# Mutating an antibody against a DsrE family protein

The target is a DsrE family protein: MSGTADSDVDSLGIVLETADPERAWNAFRLGITALEDGKDVSVFLLGEGVEAEEITDHDEFDVRARMEAFDEAGGQLLACGTCLEIRNSEGSDVCPVSTMSDLLDVVTTSDRVLTIG

The starting antibody Fv, numbered sequentially along each chain, is: VH: QVQLQESGPGLVKPSETLSLTCTVSGGSSISSSTRLGWIRQPPGKGLEWIGSIRGSGRTYYNPSLKSRVTISVDTSKNQFSLKMNSMTAADTAVYYCARRGGYYSSEGFLRDIGSFAYWGQGTLVTVSS VL: QSALTQPPSVSGAPGQRVAISCTGSSANTGSRSLVHWYQQLPRTAPKLLIYGNNKRPSGVPDRFSGSQSGTSASLVITGLQPEDEADYFCQSFLARPIVWVFGTGTKVTVL

The predicted pose of the binder on its target:
């Protein structure tokens, strides 16, 4: 019997629609905290959010470093394929290309979903 | 069944470079999302993480070893490798390659929370003149 | 650098219950990290026994269980069998910096 690892909410979905450095950084910081609490966490990058991966070497908000930590901690990163294609961009090993079907799965199966725009 | 096999010399002279290769077989091929690692164990002692690599080539190293370790992957050969410079007697150990595992969450996604699910049998590397 | 602290050894008679603690020393990431456990039989490679604090891979008997409370995790073996005599290691992942940390190891002796 665990005294700390169990909770009523087991999964969290985050839809990130902004490339604002502070907002994206905090989205991944929340995600990492939830993973450390034993929750399954998915972050879906949509619209401008697909650009978050390009935020590197920022003095206060190194989003790329947070994304890598989230991925290595067991987080699920997903990026809208159409949104990347429009921007002449490809997915990465940290954030593979995904579909609207994948977003639907995140939204319909996560215990909680929030959007950060 | 995922299988990993270490290969390389069992004896290395002091100051020389260790070079080991791990061949992954029996399961899914190494893809850009595959997560792999090297761990060592001095005789009679505990486990020490050396470094990790993604099939894409992204690496993470133990800070205490980083200055002399290089890990690389060749997805076309289903192999990844370890090079460790400036070997000393303190580096005598069994060297393991390993692959991280995962589980399917309630959302149906494969999650990898940082455990090493598959291990090679290990290869003893002795550093001696 | 930092290691997860485990007792060097524990022992028990067949059928008894033994517990192995795994205590984080300096993971200042705000709370707790998930803990994984490995069994290493003599002269063999480690084998994943428990992951994510309390999940068992397929093929691991249910007499092995794991738990976490605060910054400490525990592996419990009930109904101790002679074949459980092995070394046991805990392991966690840290996010800042990104590193994998193993525990100091515990030798389980079956009397």
């Amino acid at each position: 019997m665990s005294g700390t690892a169990d909770s009523d909410v087991d999964s969290l979905g985050i839809v990130l629609e902004t490339a604002d450095p502070e907002r994206a950084w905090n989205a991944f910081r929340l995600g990492i905290t939830a993973l450390e609490d034993g929750k399954d966490v998915s972050v879906f990058l949509l619209g401008e959010g697909v650009e978050a991966e390009e935020i590197t070497d920022h003095d206060e908000f190194d989003v790329r470093a947070r994304m890598e930590a989230f991925d290595e901690a067991g987080g699920q990163l997903l990026a809208c394929g159409t949104c990347l294609e429009i921007r002449n961009s490809e997915g990465s090993d940290v954030c593979p290309v995904s579909t609207m079907s994948d977003l639907l799965d995140v939204v319909t199966t996560s215990d909680r979903v929030l959007t950060i725009g | 069944q995922v299988q990993l096999q270490e290969s390389g010399p069992g004896l290395v002279k002091p100051s020389e470079t260790l070079s080991l290769t791990c061949t992954v077989s029996g399961g899914s091929s190494i893809s850009s999302s595959t997560r792999l690692g090297w761990i060592r164990q001095p005789p009679g002692k505990g486990l020490e993480w050396i470094g990790s690599i993604r099939g894409s080539g992204r690496t993470y190293y133990n800070p205490s070893l980083k200055s002399r370790v290089t890990i690389s992957v060749d997805t076309s050969k289903n192999q990844f490798s370890l090079k460790m410079n400036s070997m000393t007697a303190a580096d005598t150990a069994v060297y393991y390659c390993a692959r991280r595992g995962g589980y399917y969450s309630s959302e149906g996604f494969l999650r990898d929370i940082g455990s090493f699910a598959y291990w090679g049998q290990g290869t003893l590397v002795t550093v001696s003149s | 650098q930092s290691a997860l602290t485990q007792p060097p050894s524990v022992s028990g008679a067949p059928g008894q219950r033994v517990a192995i603690s795994c205590t984080g020393s300096s993971a200042n990431t705000g709370s707790r990290s998930l803990v994984h456990w490995y069994q290493q039989l003599p002269r063999t490679a480690p084998k994943l026994l428990i992951y994510g604090n309390n999940k068992r891979p397929s093929g691991v008997p249910d007499r092995f269980s794991g738990s976490q409370s605060g910054t400490s995790a525990s592996l419990v073996i009930t109904g101790l069998q002679p074949e459980d005599e092995a070394d046991y290691f805990c392991q966690s992942f840290l996010a800042r910096p990104i590193v994998w940390v193993f525990g100091t190891g515990t030798k389980v002796t079956v009397l």

All structures here are computed rather than measured, as is every judgment that a mutation strengthens, weakens or maintains binding.

## Heavy-chain L110Y

Heavy-chain L110Y, in CDR-H3, is predicted to improve binding and becomes the running best. Leucine and tyrosine both only graze Q76, on a target strand, so local contacts do not explain the gain. Elsewhere, heavy-chain R35 gains a hydrogen bond to the backbone of target D71, while heavy-chain R54 stops resting against target D93.

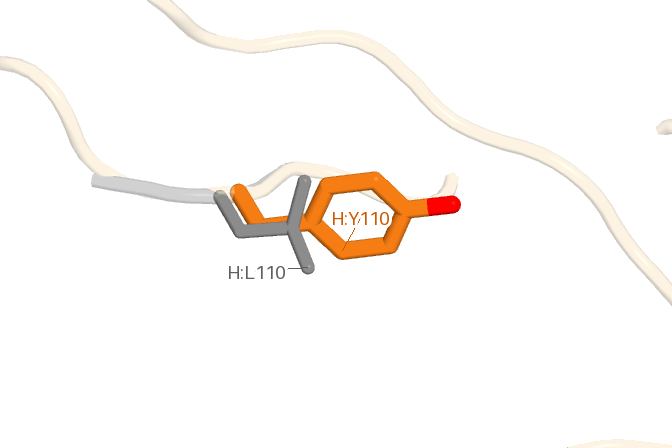
Heavy-chain L110Y is shown with the old side chain gray and the new one orange; target residues, blue in close-ups, are too distant to appear here. Dashes in these pictures mark polar contacts in a single prediction; the description keeps to bonds found in a majority of the models.

## Heavy-chain R111P with light-chain R32I and A95I

Combining heavy-chain R111P with light-chain R32I and A95I ranks far worse, and the variant is dropped. In the running best, R111 of CDR-H3 lies against target D40 and hydrogen-bonds to target S42 and the V41 backbone. R32 of CDR-L1 forms a salt bridge with target D37, and A95 of CDR-L3 brushes target I32 and A69.

The variant cannot be placed reliably on the target. Proline and isoleucine lack arginine's charge and side-chain hydrogen-bond donors, but this comparison cannot assign blame to any one mutation.

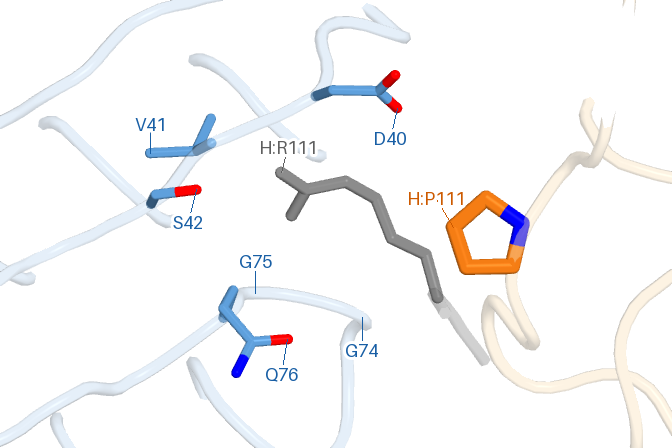
Heavy-chain R111P is laid onto the earlier pose, beside target D40 to S42 and G74 to Q76.

## Light-chain P97D

Light-chain P97D, in CDR-L3, is expected to help and is carried forward. Neither residue makes lasting contact with the target, but light-chain A95 gains a backbone hydrogen bond to target R66, and light-chain R96 no longer holds its positive charge against that arginine. Heavy-chain Y60 moves its hydrogen bond from target E72 to E68, against which heavy-chain R58 now settles. Removing proline's constraint may let the loop fit this helix better.

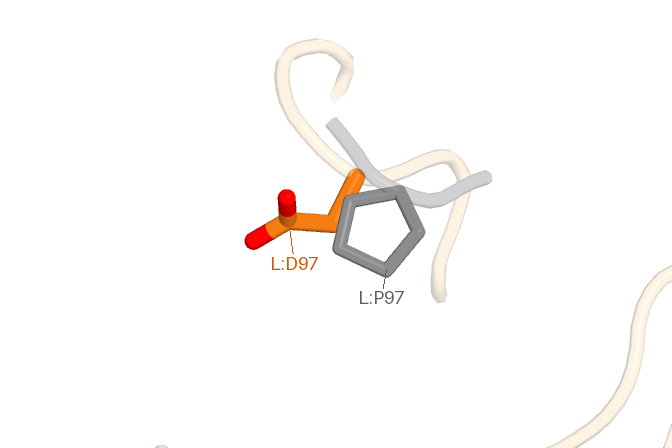
Light-chain P97D appears with no target residue near enough to draw.

## Light-chain R96Q

The neighboring mutation, light-chain R96Q, is predicted to impair binding and is not kept. Glutamine preserves the backbone hydrogen bond to target R66. The cost may lie in the bonds lost between light-chain A95 and target R66 and between heavy-chain Y60 and target E68, despite new packing of light-chain I98 against target E72.

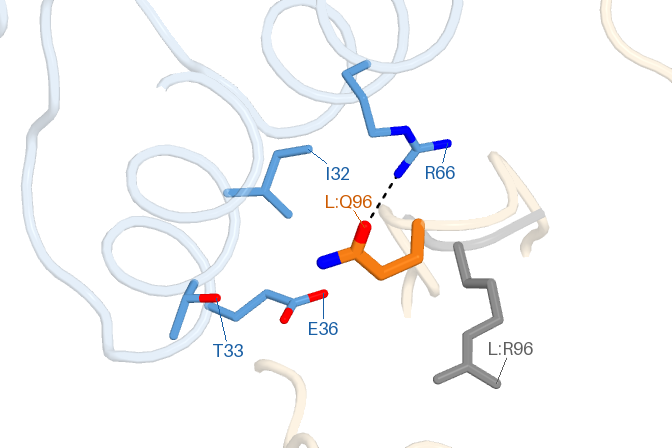
Light-chain R96Q is shown with target I32, T33, E36 and R66.

## Heavy-chain R100N with light-chain R32V and R96L

A variant carrying heavy-chain R100N with light-chain R32V and R96L ranks worse, leaving the running best unchanged. In CDR-H3, N100 gives up arginine's salt bridge and hydrogen bond to target E72. Light-chain V32 loses the bridge to target D37, and L96 leans on target R66 instead of hydrogen-bonding to it.

The pose shifts, and heavy-chain R35 and R54 lose their bridges to target D71. Removing so much positive charge plausibly suits this acidic surface poorly, although the individual effects are not separated.

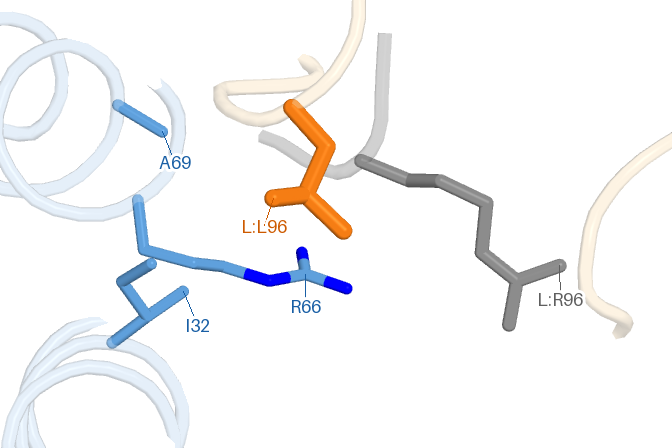
Light-chain R96L is shown with target I32, R66 and A69.

## Light-chain R32T

Light-chain R32T is predicted to be tolerated, ranking about level with the running best, which keeps arginine. The short, neutral threonine abandons the salt bridge to target D37 and finds no stable replacement. That bridge apparently contributes little, as is common when water competes for surface charges.

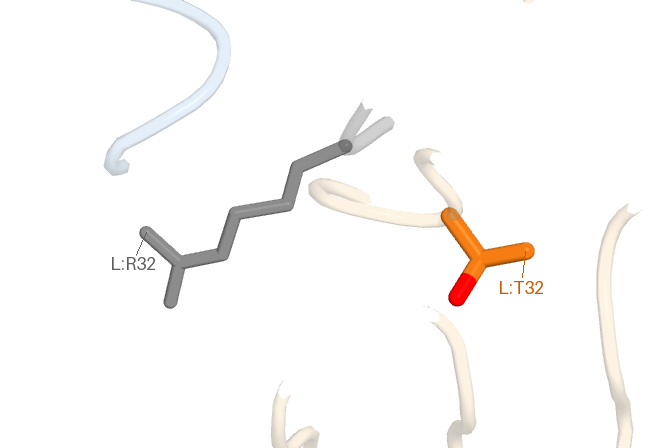
Light-chain R32T is shown with the old binder laid onto the new pose and no target residue within drawing range.

## Light-chain F93P

In CDR-L3, light-chain F93P is predicted to be severely damaging and is discarded. Phenylalanine rests against E72 and A73 on the target helix, whereas proline makes no consistent contact. Light-chain A95 also loses its backbone bond to target R66. Both the missing ring and proline's restriction of the loop may contribute.

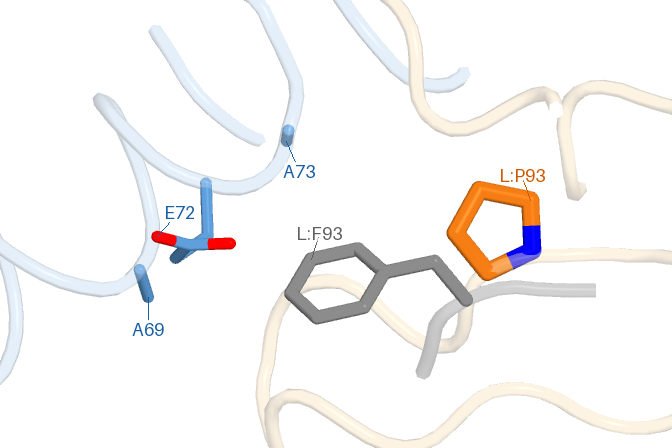
Light-chain F93P is shown beside target A69, E72 and A73.

## Heavy-chain F109I

Predicted binding is essentially unchanged by heavy-chain F109I, so phenylalanine stays. Either side chain at this CDR-H3 position lies against target Q76, suggesting that hydrophobic bulk suffices without an aromatic ring. A hydrogen bond from heavy-chain E107 to target S11 disappears without evident cost.

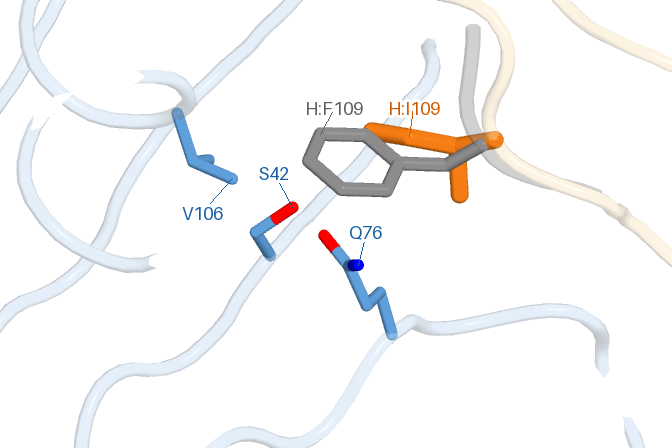
Heavy-chain F109I is shown with target S42, Q76 and V106.

## Light-chain R96D

Reversing a charge with light-chain R96D ranks about the same and is not adopted. The hydrogen bond to target R66 survives, as it uses the binder's backbone, and light-chain L34 gains contact with target E36. With aspartate tolerated and neutral glutamine unfavorable, charge alone cannot explain this position's preferences.

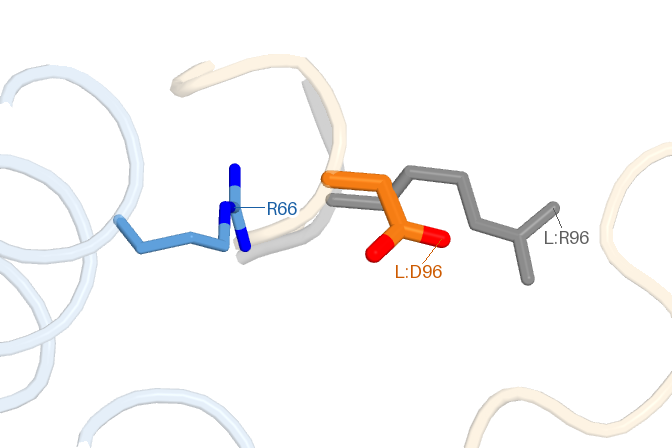
Light-chain R96D is shown next to target R66.

## Light-chain F93W

Light-chain F93W is expected to hurt binding greatly, and phenylalanine is retained. No dependable bound arrangement emerges, so tryptophan's contacts are unknown. Taken with the proline result, this suggests that the space over target E72 and A73 fits a phenyl ring but cannot readily accommodate a larger indole.

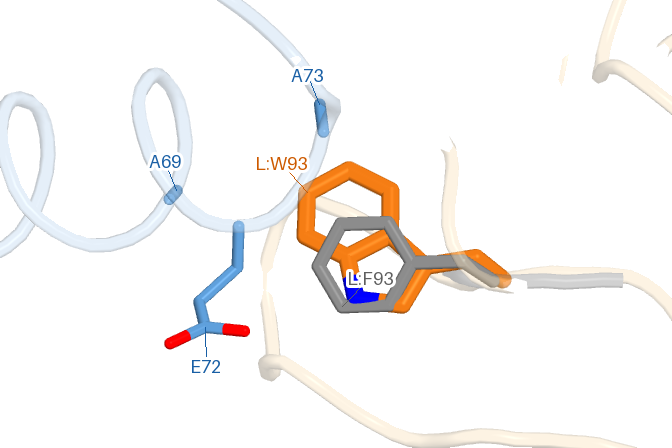
Light-chain F93W is shown with target A69, E72 and A73.

## Heavy-chain Y103K

Heavy-chain Y103K, in CDR-H3, ranks worse and is set aside. Tyrosine hydrogen-bonds to target D40, while lysine instead forms a salt bridge with target D71 and a hydrogen bond to the target G75 backbone. Heavy-chain E107 also loses contact with target S11 and T109. These exchanges do not clearly explain the decline, but they show that a new salt bridge need not improve predicted binding.

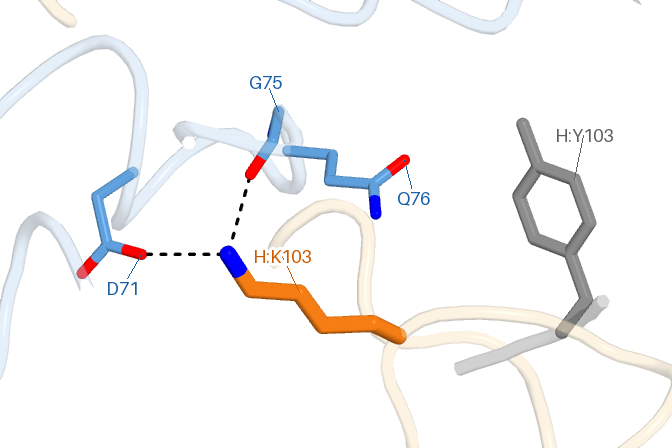
Heavy-chain Y103K is shown with target D71, G75 and Q76, with the old binder laid onto the new pose.

## Heavy-chain R111I

On its own, heavy-chain R111I is predicted to impair binding sharply, so arginine remains. Isoleucine still touches target D40 but cannot supply the hydrogen bonds to target S42 and the V41 backbone. Arginine's reach and polar tip therefore seem important in this design, which also fits the poor showing of the variant containing R111P.

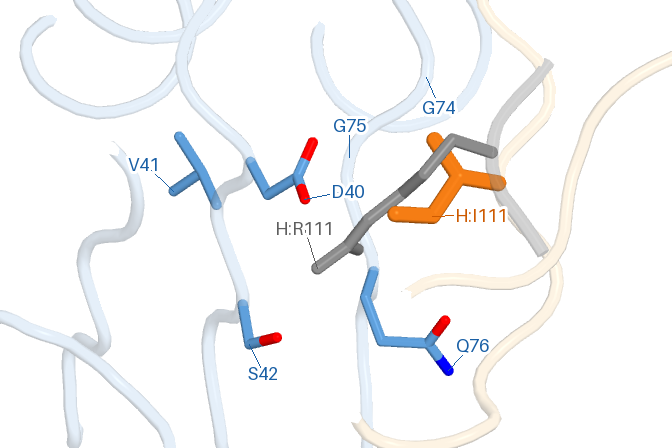
Heavy-chain R111I is shown among target D40 to S42 and G74 to Q76.

## Light-chain T29S

Light-chain T29S is predicted to be neutral, and the running best stands. Neither threonine nor serine at this CDR-L1 position engages the target consistently, so losing a methyl group presumably changes little.

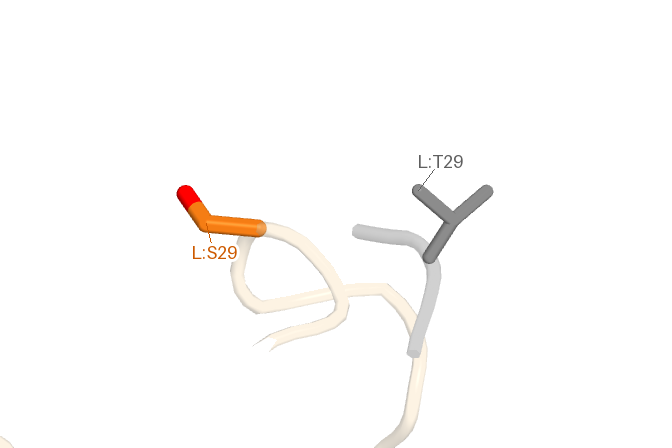
Light-chain T29S is shown with the old binder laid onto the new pose and no target residue close enough to include.

## Heavy-chain R35H

In CDR-H1, heavy-chain R35H is expected to hurt and is not retained. Arginine forms a salt bridge with target D71 and hydrogen-bonds to its backbone, while histidine merely skims target E72. Heavy-chain R54 also loses its bond to the target D93 backbone. Shorter and usually uncharged, histidine is probably a poor partner for these acidic helix residues.

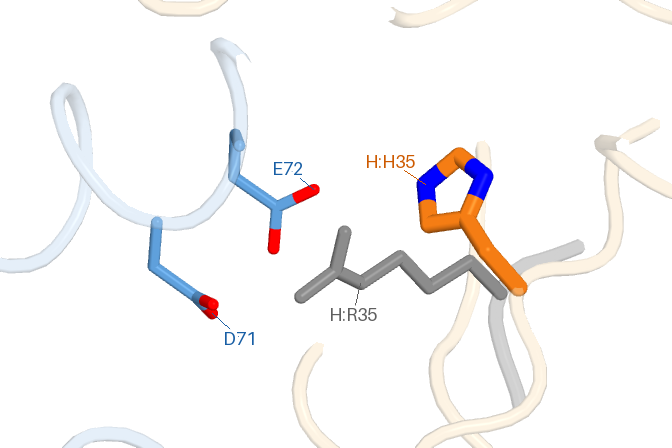
Heavy-chain R35H is shown beside target D71 and E72.

## Heavy-chain R35K and D112N with light-chain R96E

Together, heavy-chain R35K and D112N and light-chain R96E are predicted to be advantageous, giving a new running best. Heavy-chain K35 keeps the salt bridge to target D71 and lies along D71 and E72. Light-chain E96 preserves the backbone bond to target R66.

In CDR-H3, D112 offers only a backbone-to-backbone hydrogen bond with target G74. N112 nestles against that glycine and hydrogen-bonds to the side chain of target D71, the backbones of target D71 and G75 and, through its own backbone, target Q76. Target D93 also gains packing from heavy-chain S33 and a salt bridge from heavy-chain R54. This variant alone cannot apportion the credit.

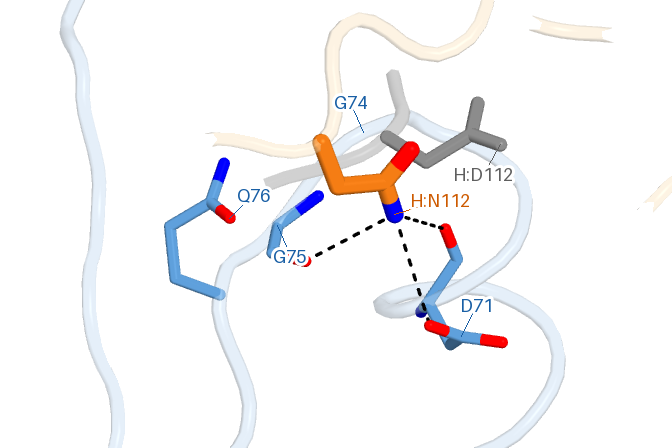
Heavy-chain D112N is shown with target D71, G74, G75 and Q76, with the old binder laid onto the new pose.

## Heavy-chain N112D

Restoring aspartate with heavy-chain N112D ranks worse, so asparagine stays. The residue's network shrinks back to the backbone bond with target G74, and heavy-chain K35 no longer packs against target D71. This reversal isolates a predicted benefit of asparagine in this background. Its amide can donate hydrogen bonds to carbonyl and carboxylate oxygens, whereas aspartate cannot and is probably repelled by target D71.

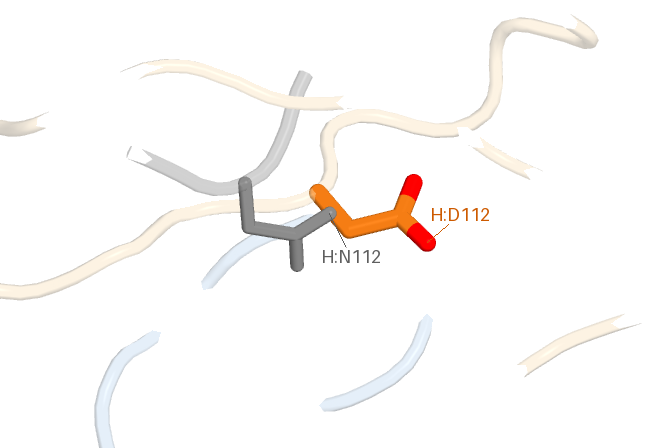
Heavy-chain N112D is shown with the old binder laid onto the new pose and no target residue near enough to draw.

## The resulting design

The overall best design carries heavy-chain R35K, L110Y and D112N with light-chain R96E and P97D. It ranks far better than the start, and its interface is predicted with confidence.

Its sequence is: VH: QVQLQESGPGLVKPSETLSLTCTVSGGSSISSSTKLGWIRQPPGKGLEWIGSIRGSGRTYYNPSLKSRVTISVDTSKNQFSLKMNSMTAADTAVYYCARRGGYYSSEGFYRNIGSFAYWGQGTLVTVSS VL: QSALTQPPSVSGAPGQRVAISCTGSSANTGSRSLVHWYQQLPRTAPKLLIYGNNKRPSGVPDRFSGSQSGTSASLVITGLQPEDEADYFCQSFLAEDIVWVFGTGTKVTVL

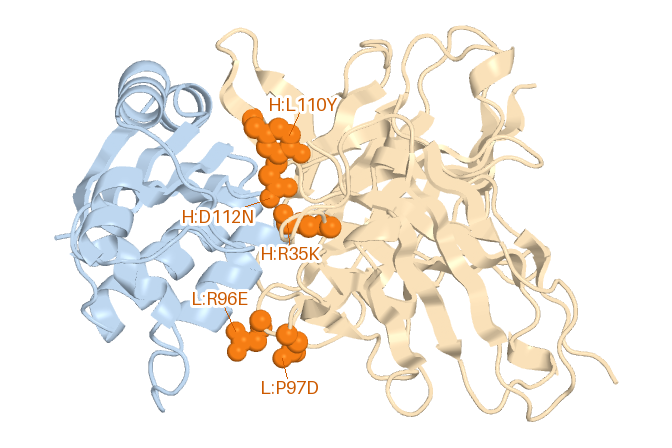
The whole final complex shows the target in pale blue, the binder in pale orange and side chains that differ from the start as orange spheres.

## What this target wants from a binder

The predictions favor positive charges and hydrogen-bond donors facing target E68, D71, E72 and D93. Heavy-chain K35, R54, R58 and R100 supply the salt bridges, with position 35 suited to a long cationic side chain. At heavy-chain 112, a neutral amide is preferred to an acid. Light-chain 93 favors phenylalanine against the target helix, while heavy-chain 109 accepts either phenylalanine or isoleucine beside target Q76.

Heavy-chain Y110 and light-chain D97 appear to help indirectly. Heavy-chain R111 is prudent to keep given its earlier importance, although its contacts are not among those of the final modelled interface. Light-chain 29 and 32 look more permissive, and light-chain 96 accepts acidic side chains.

The predictions argue against proline or tryptophan at light-chain 93, glutamine at light-chain 96, histidine at heavy-chain 35, isoleucine at heavy-chain 111 and removing several interface arginines at once. Positive charge also has to be well placed: lysine at heavy-chain 103 finds an acidic partner yet is still expected to weaken binding.